The target is a NADAR family protein.

Target sequence: MQNAKVIDFFDGEWKYLSNFYGGPIIYNCLKYGTVEAAFQAQKTLLKNVQFEFTLMTAPQAKRAGRKVLLRRDWNEVKDKIMEDLVRLKFQIPKYREVLLSTGDAELVEGNWWKDTYWGVCAGIGHNKLGKILMKIRSELRRS

Starting minibinder sequence: QEPRLLSLSERLKLLDALKNGSDEAKEEAIKIFANGIVGADKEDPLGKEIYKAYRRAVRKLRSR

Nothing here is measured experimentally; all structures and binding effects are computational predictions.

The first candidate carries F33L, G39L and E43Q; relative to the starting sequence, predicted binding deteriorates. No reliable pose emerges. In the parent, binder F33 rests against target F9 and W112, while G39 and E43 only graze the target. Losing the aromatic ring or crowding the loop at G39 could be responsible, but the changes cannot be separated.

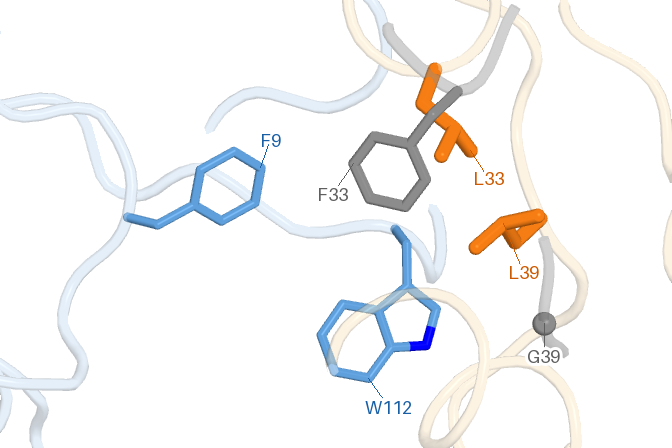
F33L and G39L near target F9 and W112, overlaid on the parent pose, with old side chains gray, new ones orange and target residues blue. Dashes in these pictures mark polar contacts in a single prediction; the text follows the consensus of the predictions, so the two can differ.

Binding is evaluated for F33R, D41P and R55K, which together are predicted to hurt it. The model cannot place this candidate with confidence. It puts a charge where binder F33 meets aromatic rings, removes the D41 salt bridge to target R66, and alters the residue paired with target D11. Any of these could contribute.

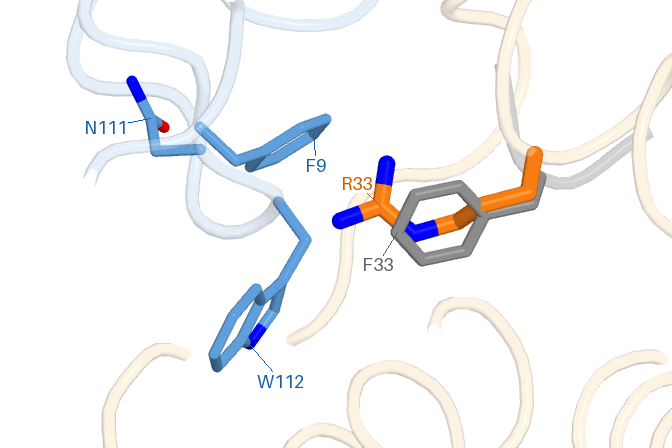
F33R overlaid on the parent pose, near target F9, N111 and W112.

The takeaway for L8E, A40S and K42P is that predicted binding improves greatly. In the binder's loop, S40 gains a backbone hydrogen bond to target K62, and P42 lies against target F20 and W113, as the lysine did. Position 8, in helix 1, has no stable contact either way. The pose shifts: binder F33 reaches target A122, A34 makes a backbone hydrogen bond to K114, and D41 meets F20. Binder P3 leaves target A122 and I124, and V38 loses its backbone hydrogen bond to W112. Proline may stiffen the loop favorably, though credit belongs to the set. This candidate becomes the parent sequence.

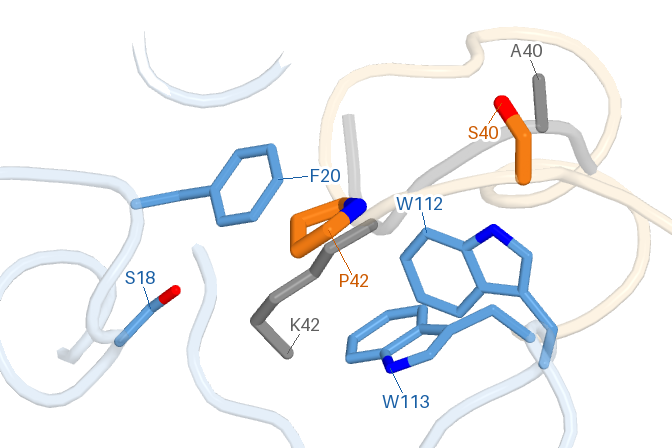
K42P and A40S near target S18, F20, W112 and W113, with the old binder overlaid on the new pose.

In the presence of G47A, modelled binding appears sharply diminished. Binder G47, in helix 3, just brushes target W112, and the alanine candidate has no dependable pose. Even a methyl group may be awkward so near that ring.

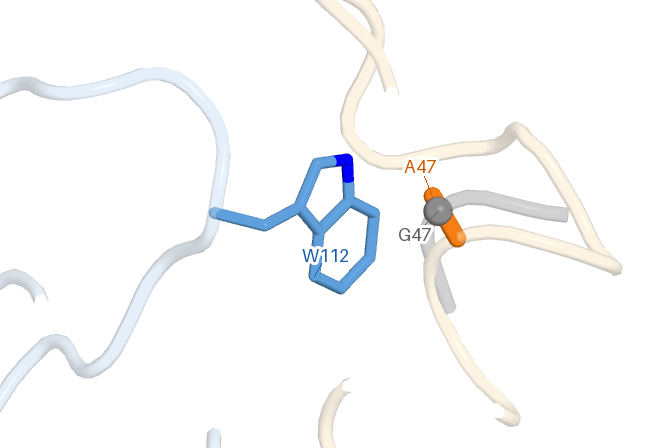
G47A beside target W112.

S7N renders the binder neither more nor less potent in the prediction. Neither residue makes a lasting target contact from this loop position, which fits the result. The parent keeps S7.

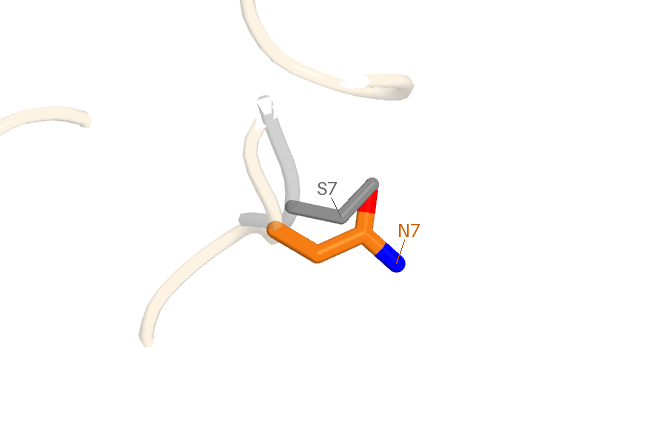
S7N, with no target residue close enough to draw.

The next entry is G36A; relative to the parent sequence, predicted binding improves. Both glycine and alanine only skim target K114, so contacts do not explain the gain. Alanine may restrict the loop's flexibility. The change is carried forward.

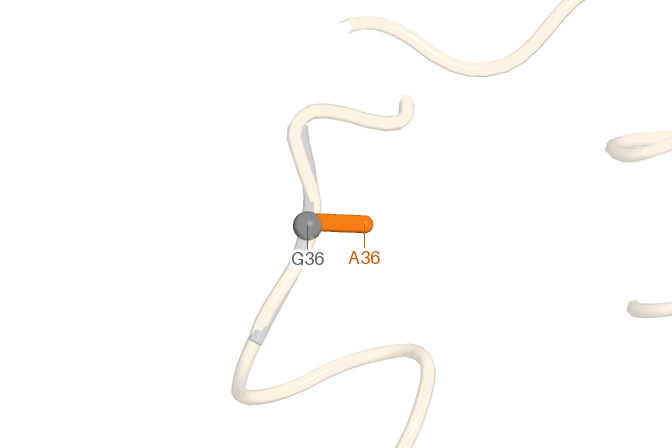
G36A, with no target residue close enough to draw.

Binding is evaluated for Y54S, which is predicted to hurt it. Binder Y54, in helix 3, lightly touches target A122 and G123, whereas serine makes no consistent contact. That small loss may matter, or the ring may support the binder's own fold. Y54 stays.

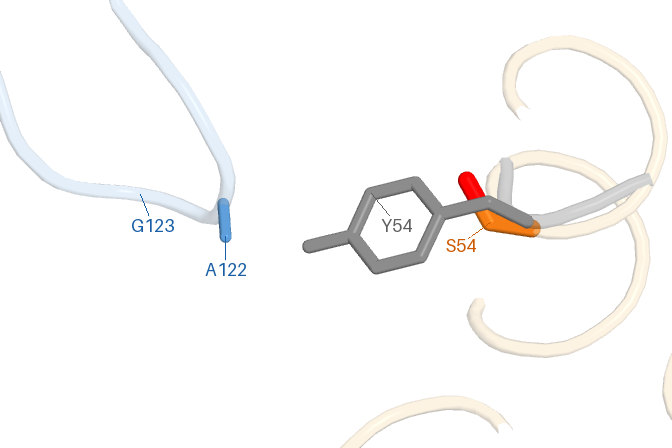
Y54S near target A122 and G123.

For P42S, the takeaway is that computed binding deteriorates. Serine still meets target W113 but loses F20. Binder D41 also comes away from F20, and K48 no longer rests against target D11. Proline's rigid, nonpolar ring probably suits this aromatic patch and positions its neighbors, so it is retained.

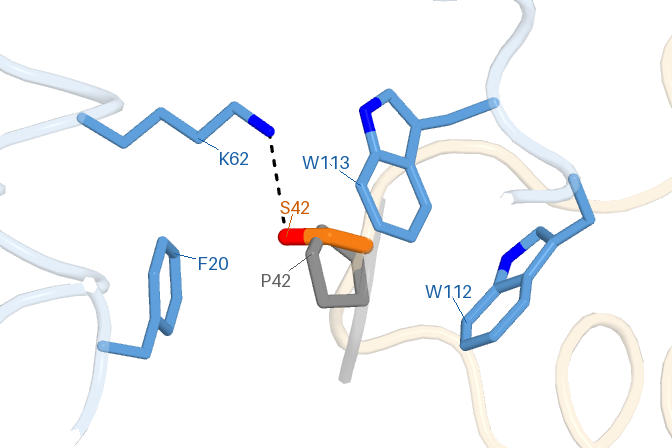
P42S near target F20, K62, W112 and W113, with the old binder overlaid on the new pose.

With D41W, E43M and Y54L present, predicted binding appears greatly diminished. No credible pose is found. In the parent, D41 contacts target F20 and makes a backbone hydrogen bond to W112, while E43 lies against F20 and P59. Tryptophan may overfill this stretch of loop, but the other changes also remove polar groups and a ring, leaving the cause open.

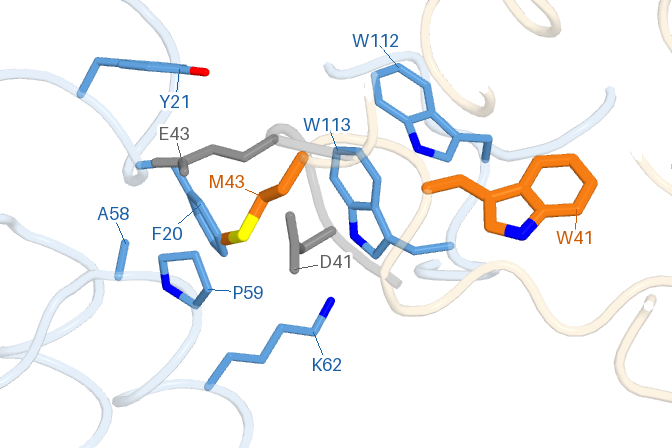
D41W and E43M overlaid on the parent pose, near target F20, Y21, P59, K62, W112 and W113.

Together, A36Y, V38T and Y51T render the binder far less potent in the prediction. The pose is again uncertain. Binder Y51 normally hydrogen-bonds to the backbone of target D8 and nestles against F9, G110, N111 and W112, a span threonine is unlikely to cover. The candidate also makes V38 more polar beside target W112 and adds bulk near K114, so no single change can be blamed.

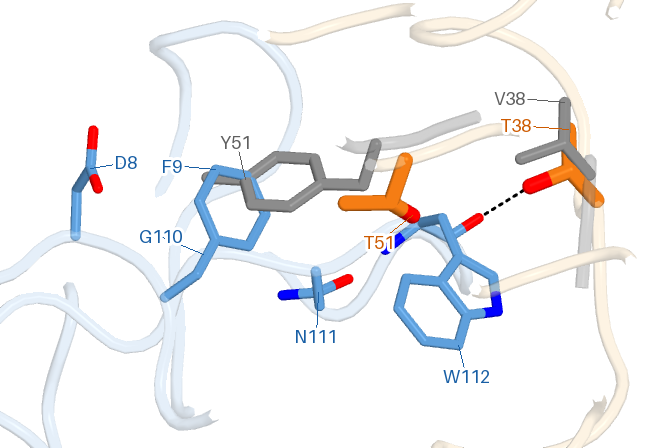
Y51T and V38T near target D8, F9, G110, N111 and W112.

The next entry combines D41T, K48R and K52E; against the parent sequence, predicted binding deteriorates severely. Binder T41 keeps the backbone hydrogen bond to target W112 but loses F20, as does E43. R48 preserves the salt bridge to target D11 and the contacts with F9 and W112. E52 still touches F9 but brings a negative charge close to D11. Repulsion and looser packing at F20 are both plausible causes.

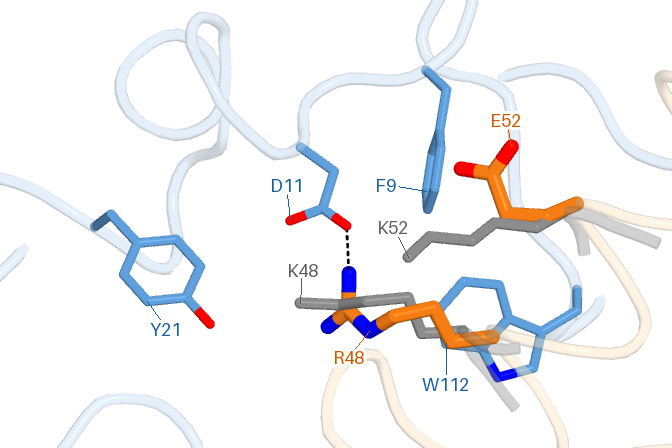
K48R and K52E near target F9, D11, Y21 and W112.

Binding is evaluated for P42R, D44K and K48R, which are predicted to hurt it badly. No trustworthy pose results. The candidate replaces the proline lying on target F20 and W113 with a long, charged chain and reverses a charge near W112. Losing proline is a reasonable suspect given P42S, although the other changes may share the cost.

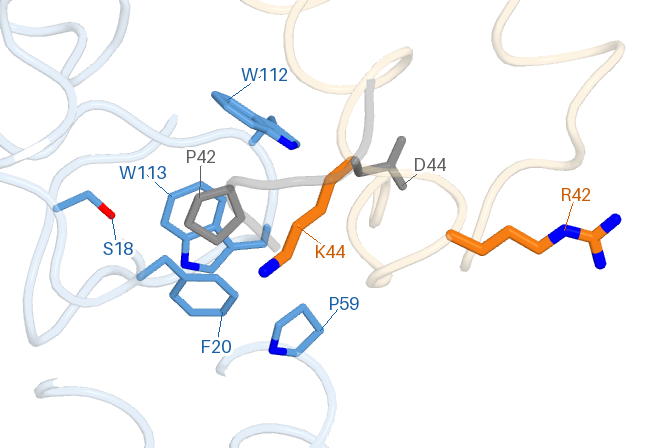
P42R and D44K overlaid on the parent pose, near target S18, F20, P59, W112 and W113.

The takeaway for K48M is that predicted binding holds about steady. Methionine keeps the contact with target W112 but gives up F9 and the salt bridge to D11, and binder Y51 loses its hydrogen bond to target D8. Binder K52 now pairs with D11, which may compensate. The parent keeps K48.

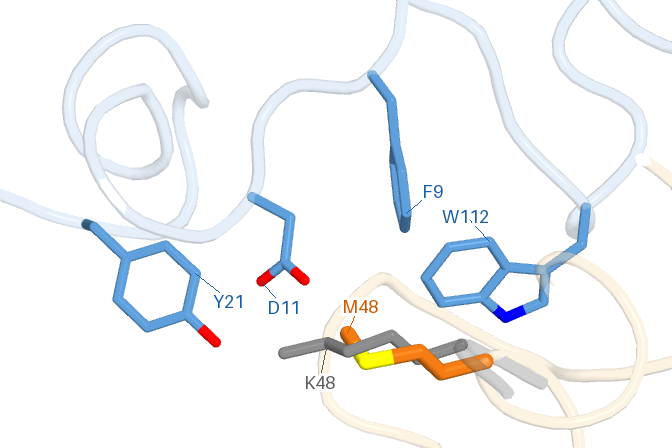
K48M near target F9, D11, Y21 and W112.

In the presence of E43Q alone, modelled binding appears enhanced. Glutamine retains the glutamate's contacts with target F20 and P59, adds Y21, and hydrogen-bonds to the F20 backbone. Its neutral amide can donate a hydrogen bond, which a carboxylate cannot, and probably sits more comfortably among these rings. The first candidate also contained this change, so its companions or the earlier parent likely account for that loss. Q43 joins the parent sequence.

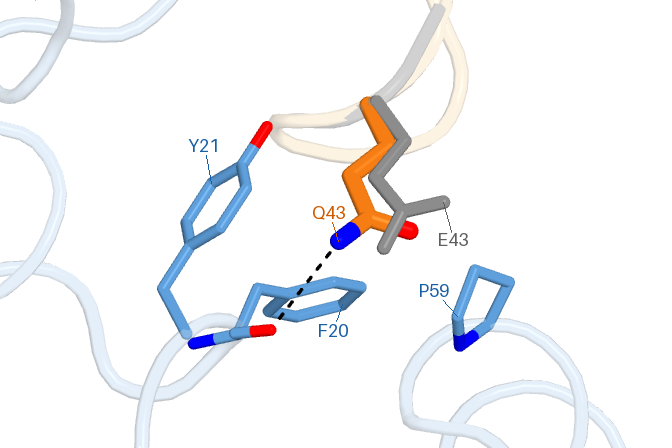
E43Q near target F20, Y21 and P59.

G47A, now on the updated parent, renders the binder less potent in the prediction. This time a pose forms, with alanine pressing on target W112 and binder A36 gaining a backbone hydrogen bond to K114. However, binder Y51 loses its hydrogen bond to target D8, and V38 loses the backbone bond to W112 that the parent had regained. The methyl group seems to displace its neighbors, consistent with the earlier loss. G47 stays.

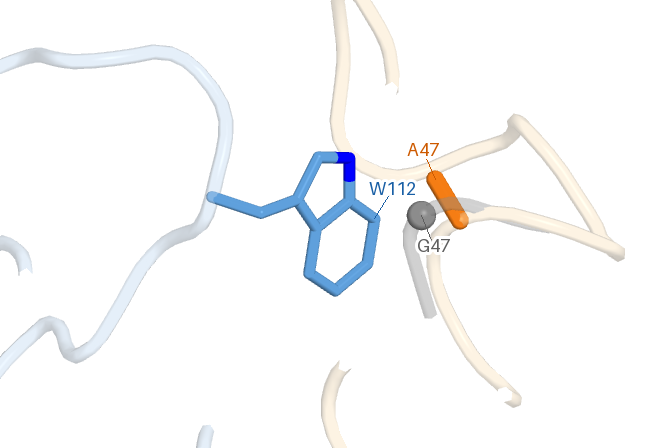
G47A on the updated parent, beside target W112.

The next entry is P42Y; relative to the parent sequence, predicted binding deteriorates sharply. Proline's contacts with target F20 and W113 give way to a pose too uncertain to interpret. An aromatic partner might seem suitable, but tyrosine is bulkier and, like serine and arginine, lacks proline's backbone constraint.

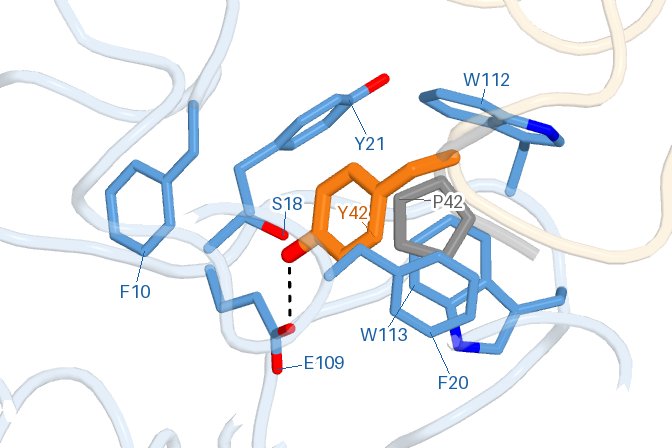
P42Y near target F10, S18, F20, Y21, E109, W112 and W113.

Binding is evaluated for Y51W, which is predicted to hurt it greatly. Tryptophan still lies against target F9, G110 and W112 but loses N111 and the hydrogen bond to the D8 backbone. Binder R55 also slips off F9. The site appears to favor tyrosine's size and hydroxyl over a larger ring, and Y51 is kept.

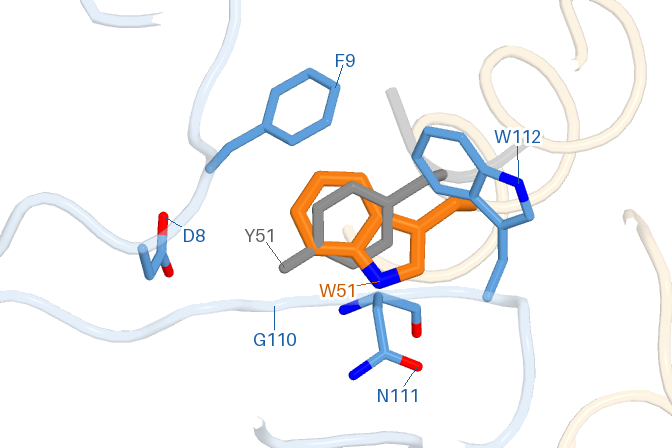
Y51W near target D8, F9, G110, N111 and W112.

The best design carries L8E, G36A, A40S, K42P and E43Q. It has a confidently modelled interface and is predicted to bind far better than the start.

Final sequence: QEPRLLSESERLKLLDALKNGSDEAKEEAIKIFANAIVGSDPQDPLGKEIYKAYRRAVRKLRSR

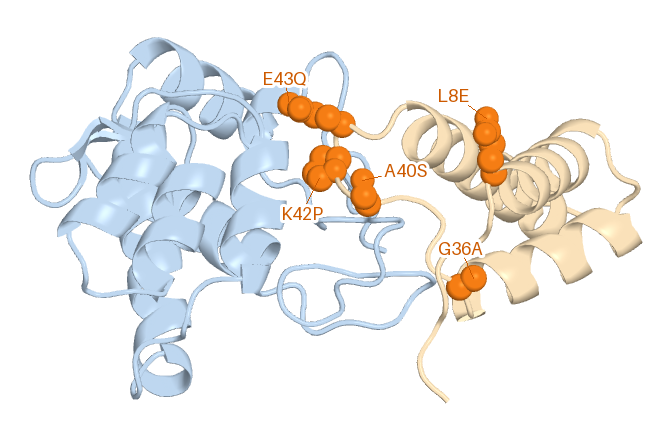
The whole final complex, with the target pale blue, the binder pale orange and side chains that differ from the start as orange spheres.

The predictions favor a binder that fits closely around the target's aromatic residues F9, F20, W112 and W113. In the binder's loop, they favor a compact, rigid proline at 42, a neutral amide at 43 to bond with the target F20 backbone, and alanine over glycine at 36. Backbone hydrogen bonds link binder A34 to target K114, V38 and D41 to W112, and S40 to K62. Binder F33 and V38 add nonpolar cover on W112, though neither was changed alone.

In helix 3, the predictions favor glycine at 47 and tyrosine at 51 and 54. Binder K48 and R55 pair with target D11 and D8, and methionine is tolerated at 48, perhaps because K52 can take over. The changes to avoid are replacing P42, adding bulk at 47 and enlarging the ring at 51. Combined changes also argue, less firmly, against bulky residues at 36, 39 and 41, and against negative charge near target D11.